# Mutating a helical minibinder against a Peptidase S26 domain

A loop proline stood out in the middle of this site, its rigid, nonpolar ring set between a stretch of loop and a short helix, with several histidines nearby. The target was a Peptidase S26 domain-containing protein from Myida, and the binder was a helical miniprotein of 70 residues.

Target sequence: MTGTVFTALKKSLSRIKVLGTVKTVVHKCGAVTVWLAKYGCIACCISQYGVQLTLCEGHSMEPYITNGDIFLAERYSVYTYRLKVGDVVGARSHKDPHMYICKRIIAMEGDTVFNNITKEHIQVPRGHVWLEGDNKDNSIDSRDHGALPYALIQSRLLYKILSARGNG

Starting binder: EPLFSKLYEDFLKAESREELYEVYLEFFKKNFEKRKKNPNDKKLQKDYLEMSDAFNKAMEVYLAKEAAAQ

Co-folded model of the target and the binder:
């Protein structure tokens, strides 16, 4: 099937007097190739800006994040200092350097936050963020250890991709 | 700010970002335990802020090194 059929097909194409047909096929293949290259380049750029899947562990963000949930996260906002109050972030743990924690930014540098545990108003120092878990009664966060340096933040969580609860 | 300069030099001795996190963590644990015992001690709070500033600055250096190495 290989040598004889390819030879016959090649001879048929060379005998076709409709140059428009051959030119159209070549043009469509070129257009598809350009489309694939364009979207391949866009995908590579997105990957290099640190869009990644992040496994969230712990119960401190319940009910929003359940232990084992997988989120789509991005690092662009972290690198460009575009994080803001309300963002959910993934950070290195201040207890275990190999652990990754997920918390919500409640306050940024210069903001005043009320610590409901100490009953004090605290101004967040320069270069720091105030992080709290959404599950306030089961979260060890800035209410317990104070504001943390910005350098611990690794990513901003965008969207839950997979729920550990299976059906949710 | 002799504490800031000392801590910054210690952070820069780390060979990687992972080591930098480990150095930060070690200081944080020691300082935090002291702050738990003495929550109104302004010196402990100041020491924490100086350490955090040194850590943030050292991290900027490491990120710049990683960018240059690529």
């Amino acid at each position: 099937m290989t040598g004889t059929v390819f030879t016959a097909l090649k001879k048929s194409l060379s005998r076709i007097k409709v140059l428009g047909t051959v030119k159209t096929v070549v043009h469509k293949c070129g257009a598809v190739t350009v489309w694939l290259a364009k979207y391949g380049c866009i995908a590579c750029c997105i990957s290099q800006y640190g869009v990644q899947l992040t496994l969230c562990e712990g119960h401190s963000m319940e009910p929003y994040i359940t232990n084992g949930d997988i989120f789509l996260a991005e690092r662009y906002s972290v690198y460009t200092y575009r994080l803001k109050v309300g963002d959910v972030v993934g950070a290195r743990s201040h207890k275990d350097p190999h652990m990754y924690i997920c918390k919500r930014i409640i306050a940024m540098e210069g903001d005043t936050v009320f610590n409901n545990i100490t009953k004090e108003h605290i101004q967040v120092p320069r270069g720091h963020v105030w992080l709290e878990g959404d599950n306030k009664d089961n979260s060890i966060d800035s209410r317990d250890h104070g504001a943390l340096p910005y350098a611990l933040i690794q990513s901003r969580l965008l969207y839950k991709i997979l729920s550990a609860r299976g059906n949710g | 700010e002799p504490l800031f300069s000392k801590l910054y030099e210690d952070f820069l001795k780390a060979e990687s970002r992972e080591e930098l996190y480990e150095v930060y963590l070690e200081f944080f644990k020691k300082n935090f335990e002291k702050r738990k015992k003495n929550p109104n001690d302004k010196k402990l709070q100041k020491d924490y802020l100086e350490m955090s500033d040194a850590f943030n600055k050292a991290m900027e250096v490491y990120l710049a090194k990683e960018a240059a190495a690529q």

All structures and binding effects described here were predicted by computer, and none was measured in a laboratory.

The binder faced that proline, Pro149, and its surroundings with its second and third helices. A script chose the mutations, and each variant was built from and compared with the working design, meaning the best one so far. Mutated positions always belong to the binder.

## F28Y and M59K

Phe28, in the second helix, lay against the target's His94 and His145, while Met59, in the third, touched Ala151. Predicted affinity was much lower with this pair, and no reliable binding arrangement emerged. Both mutations put polar groups into nonpolar contacts, which may have cost more in lost hydration than it returned.

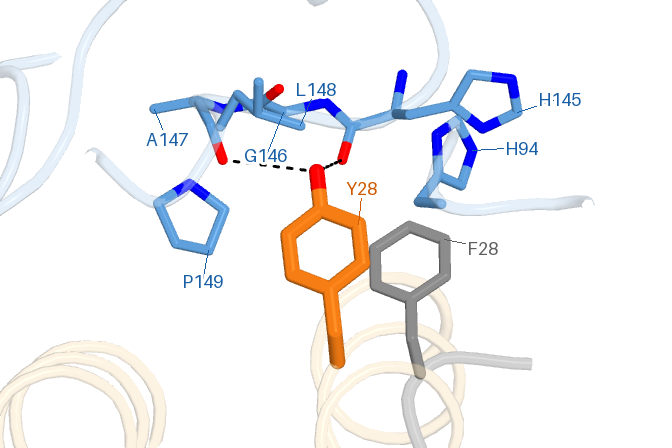
F28Y near target His94 and His145, with the old side chain gray, the new one orange and target residues blue. Only one of the repeated predictions is pictured each time, with dashes for its possible hydrogen bonds; the text counts only contacts that most of the models share.

## Y21F and Y48T

Tyr21, in the second helix, rested on target Arg92 and Leu152 and hydrogen-bonded to Gln154. Tyr48, in the third, hydrogen-bonded to the Ala147 backbone. Replacing both left predicted affinity about the same, and the working design stayed.

Phe21 still touched all of the tyrosine's partners, whereas Thr48 made no lasting contact. Elsewhere, binder Glu22 gained a hydrogen bond to His98 and Phe28 reached Leu148. The tyrosines' hydrogen bonds appeared dispensable, or at least replaceable.

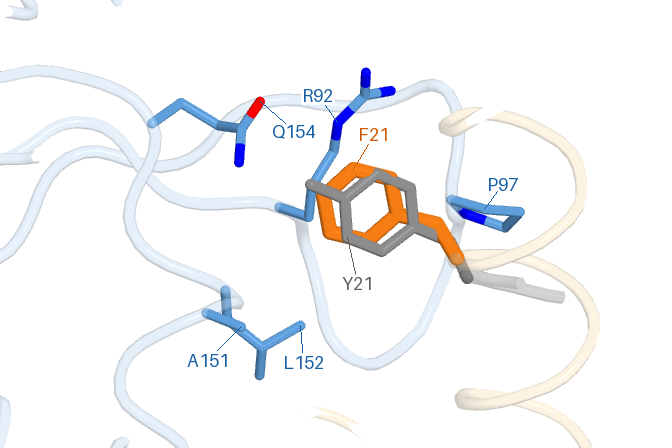
Y21F beside target Arg92, Leu152 and Gln154.

## S52M and E60W

Both positions were in the third helix. Ser52 hydrogen-bonded to target His128 and sat against it and Pro149, while Glu60 only grazed Tyr81. The variant came out far lower in predicted affinity and could not be placed with confidence. Methionine may have been too long for the serine's space, though the tryptophan could also have contributed.

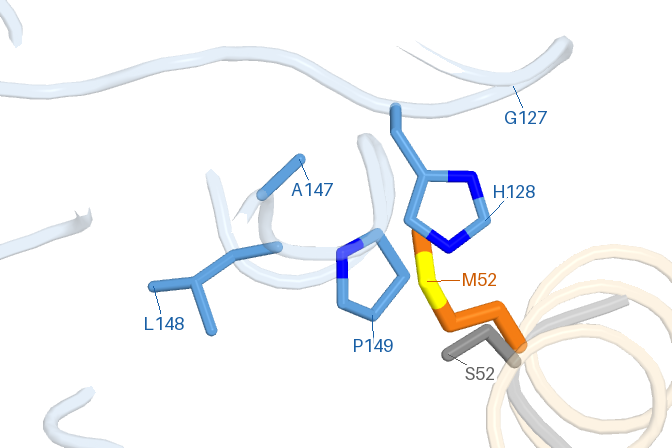
S52M near target His128 and Pro149, with the variant overlaid on the earlier pose.

## E15K and N56D

Glu15, in a binder loop, had no persistent target contact. Asn56, in the third helix, touched Pro149 and hydrogen-bonded to the backbone of Gly127 and Ala151. Predicted affinity was again much lower, with no dependable model of the complex. Aspartate was the likelier cause, since it keeps asparagine's shape but replaces a hydrogen-bond donor with a negative charge, a poor match for backbone carbonyls.

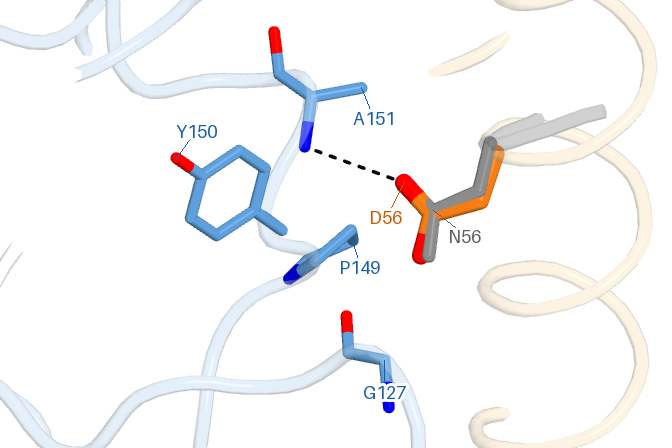
N56D among target Gly127, Pro149, Tyr150 and Ala151.

## F28M and E60F

Phe28 contacted target His94 and His145, and Glu60 brushed Tyr81. This combination gave lower predicted affinity.

Met28 lost steady contact with the target. Phe60 settled against Tyr81, and binder Tyr21 gained contact with Gln154 and a hydrogen bond to the Ala151 backbone. Those additions apparently did not make up for removing a flat ring from beside the histidines.

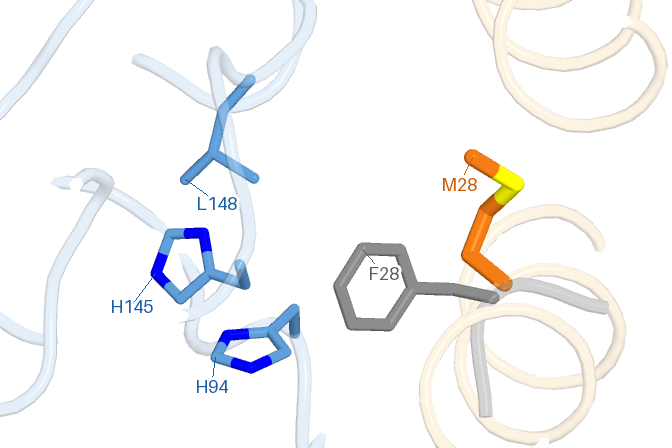
F28M with target His94, His145 and Leu148.

## Y21R and D53Q

Tyr21 met target Arg92, Leu152 and Gln154, while Asp53, in the third helix, was only just in reach of Arg126 and His128. Much lower predicted affinity followed, and the binder's placement became uncertain. Repulsion between the new arginine and target Arg92 was a plausible cause, although the glutamine was not tested alone.

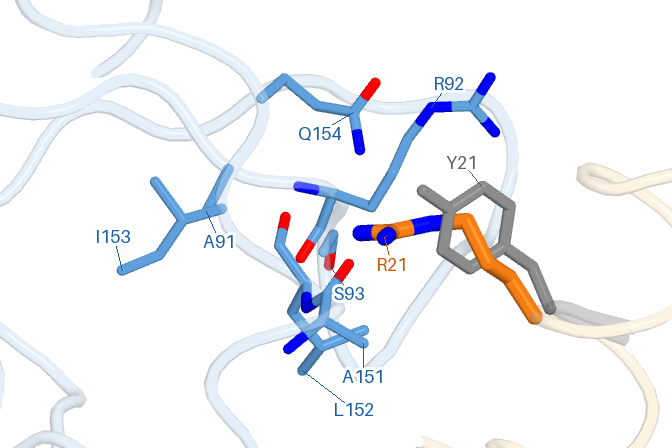
Y21R near target Arg92, Leu152 and Gln154, with the variant overlaid on the earlier pose.

## Y21S and E22K

Next to Tyr21 and its contacts with Arg92, Leu152 and Gln154, Glu22 leaned on target Pro97. Predicted affinity was essentially unchanged, so neither mutation was kept.

Ser21 hardly reached Arg92 and Leu152, and Lys22 still lay on Pro97, presumably through its aliphatic stem. Binder Phe28 traded His145 for Leu148, Tyr48 replaced Ser52 in packing against His128, and Leu63 met Tyr79. Such rearrangements may have offset the missing ring.

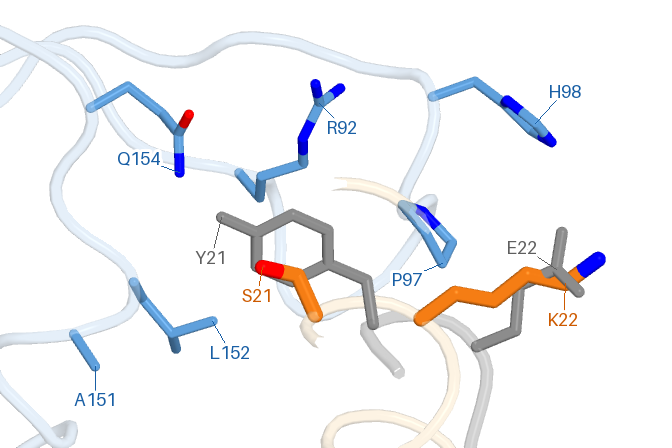
Y21S and E22K with target Arg92, Pro97, Leu152 and Gln154.

## L25M and L49V

Leu25, in the second helix, sat on the target loop bearing His94, Lys95 and Pro97. Leu49, in the third, touched Pro125. The pair made no real difference to predicted affinity and was not carried forward.

Met25 kept the loop contacts and added Asp96, Val49 still reached Pro125, and binder Phe28 slipped off His145. Both spots seemed to accept a different nonpolar shape.

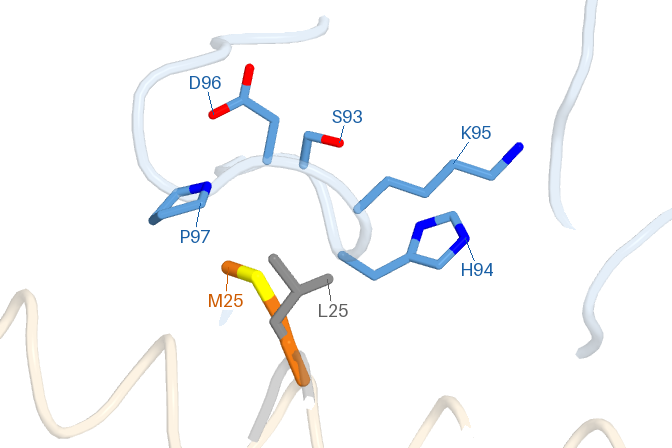
L25M along the target loop from Ser93 to Pro97.

## N56V and M59E

Asn56 hydrogen-bonded to the target backbone at Gly127 and Ala151, and Met59 covered Ala151. Here predicted affinity was far lower, and no trustworthy pose was found. Valine cannot make side-chain hydrogen bonds, and glutamate put a charge beside a methyl group, so either could have been responsible.

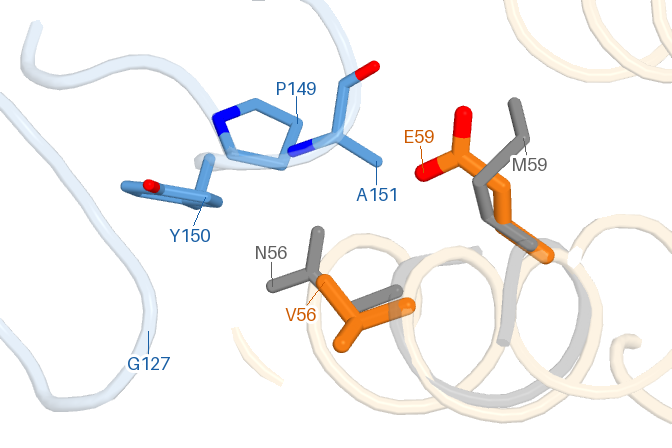
N56V and M59E near target Gly127, Pro149 and Ala151, with the variant overlaid on the earlier pose.

## L25G and F55L

Leu25 contacted target His94, Lys95 and Pro97, while Phe55, in the third helix, spanned Pro149, Ala151 and Leu152. Predicted affinity held roughly level, leaving the working design in place.

Gly25 only skimmed the loop, and Leu55 kept Ala151 and Leu152 but not Pro149. Binder Ser52 also stopped packing against His128. New hydrogen bonds from binder Glu22 to His98 and Tyr24 to His94 may have compensated.

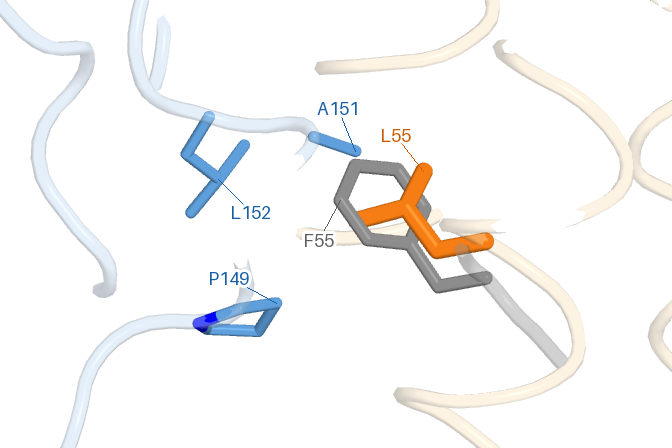
F55L over target Pro149, Ala151 and Leu152.

## L25F and F32W

Leu25 lay on target His94, Lys95 and Pro97, and Phe32, farther along the second helix, touched His145. Predicted affinity was higher, and this variant became the working design.

Phe25 retained the leucine's contacts and added Asp96, while Trp32 reached Asp144 as well as His145. Broader aromatic faces probably covered these loops more fully. Methionine at 25 had also reached Asp96 without a gain, so that contact alone was an unlikely explanation, and neither mutation could be credited separately.

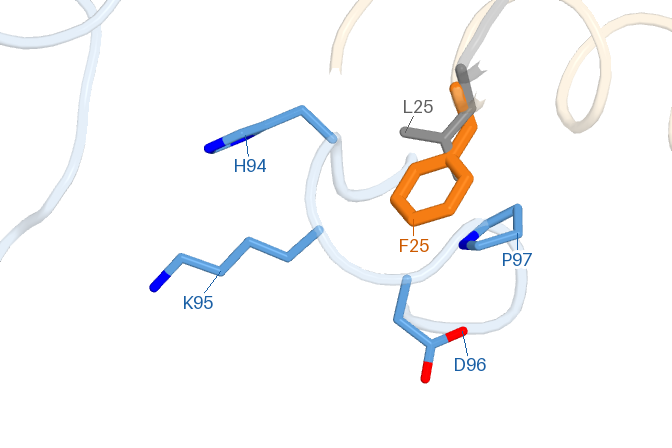
L25F against target His94, Lys95, Asp96 and Pro97.

## M51L and D53T

In the third helix, Met51 had no sustained target contact, and Asp53 grazed Arg126 and His128. These mutations gave higher predicted affinity, and both joined L25F and F32W in the working design.

Leu51 still made no steady contact, and Thr53 only brushed His128. Binder Tyr21 gained a hydrogen bond to the Ala151 backbone, but that bond had also appeared with F28M and E60F. The contacts did not really explain the gain.

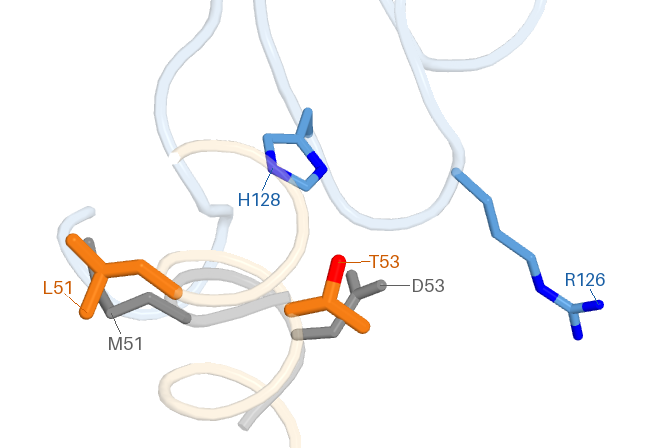
D53T and M51L with target Arg126 and His128.

## Y21Q and Y24V

Tyr21 now packed against target Arg92 and Leu152 and hydrogen-bonded to Gln154 and the Ala151 backbone. Tyr24, a helical turn away, covered Pro149 and Leu152. The result was much lower predicted affinity.

Gln21 touched and hydrogen-bonded to Arg92 alone, and Val24 lost steady contact. Binder Glu18 lost its salt bridge to Arg92, and Phe28 left His94 and His145. Since serine had been tolerated at 21, albeit in the starting design, the loss of Tyr24 was the stronger suspect.

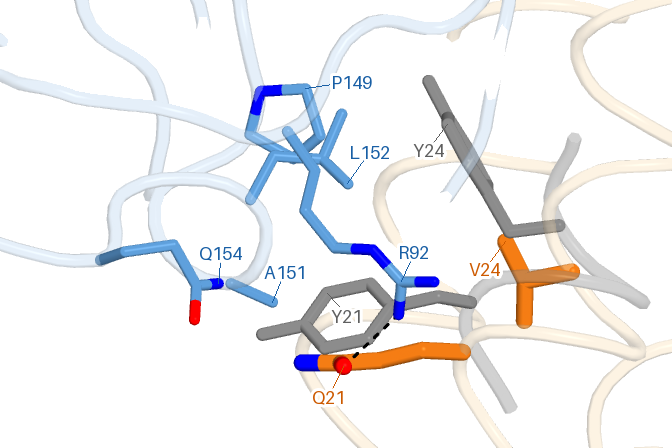
Y21Q and Y24V with target Arg92, Pro149, Leu152 and Gln154.

## S52E and F55Y

Ser52 sat between target His128 and Pro149, hydrogen-bonding to the histidine, and Phe55 covered Pro149, Ala151 and Leu152. Predicted affinity ended up far lower.

The binder adopted a different pose, with Glu52 glancing off Arg75 and Tyr55 touching Ala151 and hydrogen-bonding to its backbone. A longer, charged residue at 52 or a hydroxyl on the nonpolar patch may have made the original fit unfavorable.

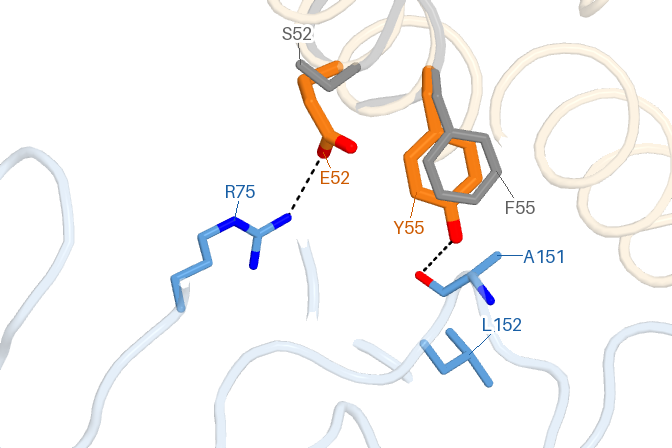
F55Y and S52E near target Arg75, Ala151 and Leu152, with the two binders superimposed.

## F25M and F55W

Phe25 lay along the target loop from His94 to Pro97, and Phe55 rested on Pro149, Ala151 and Leu152. This variant had much lower predicted affinity and no convincing bound structure. Methionine had been acceptable at 25 earlier, which pointed toward tryptophan being too bulky at 55.

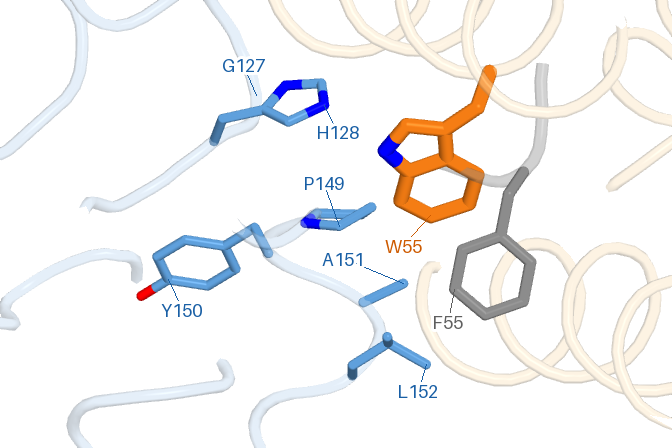
F55W near target Pro149, Ala151 and Leu152.

## S52H and T53H

Ser52 contacted target His128 and Pro149, and Thr53 lightly touched His128. With histidines at both positions, predicted affinity was far lower and the pose was unresolved. Crowding seemed likely, as methionine and glutamate at 52 had also accompanied large losses, though always with another mutation.

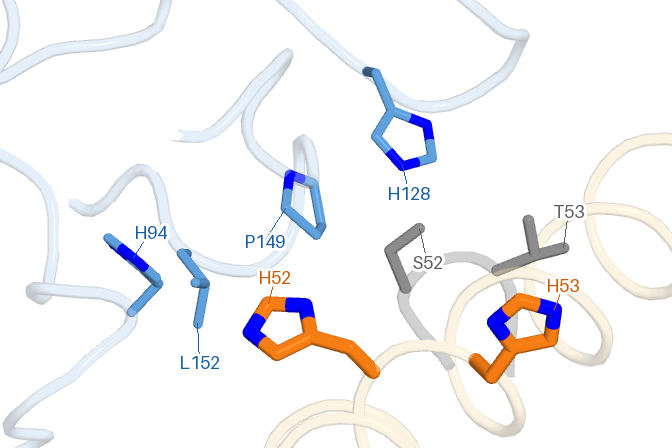
S52H and T53H beside target His128 and Pro149.

## E22P and N56D

In the working design, Glu22 touched target Pro97 and hydrogen-bonded to His98. Asn56 touched Pro149 and hydrogen-bonded to the backbone of Gly127, Tyr150 and Ala151. The pair brought much lower predicted affinity.

Pro22 scarcely met Pro97, and Asp56 touched Gly127 without any of the asparagine's hydrogen bonds. Binder Phe25 shifted off Lys95 toward Arg92, Ser93 and Leu152. The missing bonds fitted the earlier results at 56, but proline may also have distorted the second helix.

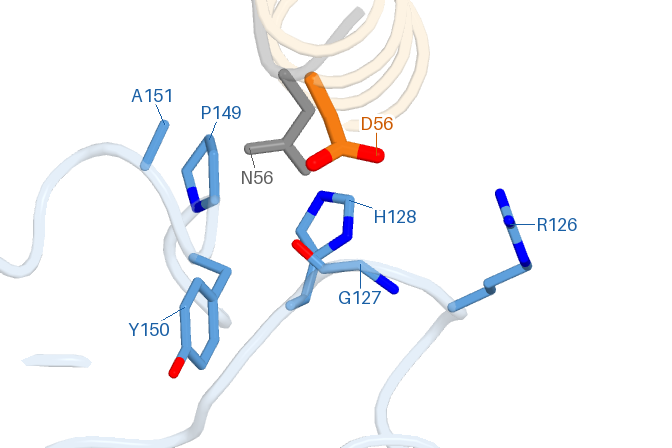
N56D with target Gly127, Pro149, Tyr150 and Ala151.

## E18W and F25V

Glu18, early in the second helix, formed a salt bridge with target Arg92, and Phe25 covered His94 through Pro97. Predicted affinity was far lower, and the binder found no well-defined position. Even glycine had been tolerated at 25 in the starting design, so replacing the salt bridge with a bulky ring was a reasonable suspect, though valine may have shared the blame.

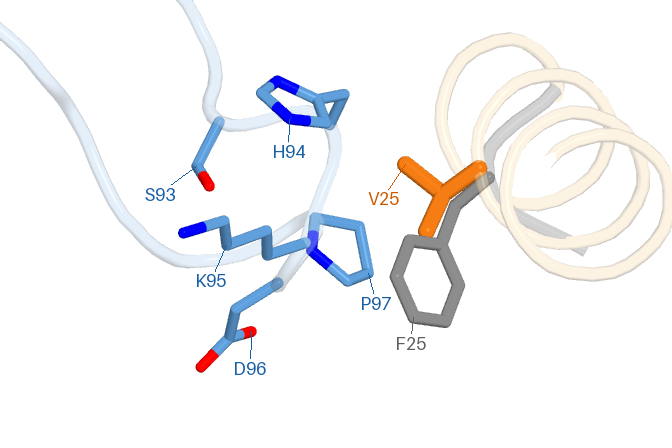
F25V beside the target loop from Ser93 to Pro97, with the variant overlaid on the earlier pose.

## What the predictions favored

The best design carried L25F, F32W, M51L and D53T, and its predicted affinity was higher than that of the starting binder.

Final binder: EPLFSKLYEDFLKAESREELYEVYFEFFKKNWEKRKKNPNDKKLQKDYLELSTAFNKAMEVYLAKEAAAQ

Its interface was modelled with confidence. In that model, binder Trp32 lay against His94, Ile140 and His145, and Arg35 hydrogen-bonded to the His145 backbone.

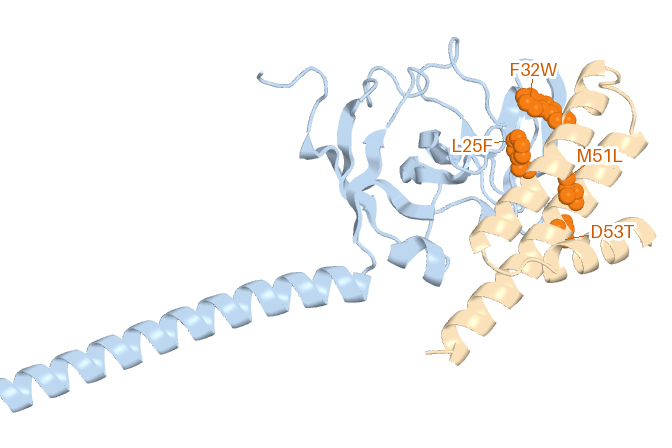
The final complex, with the target pale blue, the binder pale orange and side chains that differ from the start as orange spheres.

Because mutations came in pairs, the preferences at single positions remained inferences. Around target Pro149, the predictions favored a small serine at binder position 52 and an asparagine at 56 to hydrogen-bond with the backbone. Tyr24, phenylalanine or leucine at 55, and Met59 suited the nonpolar patch formed by Pro149, Ala151 and Leu152. Along the loops bearing His94 and His145, the favored set was aromatic: Phe25, Phe28 and Trp32. Glu18 complemented Arg92, and Leu51 with Thr53 helped for reasons that stayed unclear. Positions 21, 22, 48 and 49 allowed some variation.

The changes to avoid, judging by predicted affinity, were larger side chains at 52, aspartate or valine at 56, charges at 59, tyrosine or tryptophan at 55, and tyrosine or methionine at 28. The same caution applied to arginine at 21, proline at 22, and giving up Tyr24 or the Glu18 salt bridge.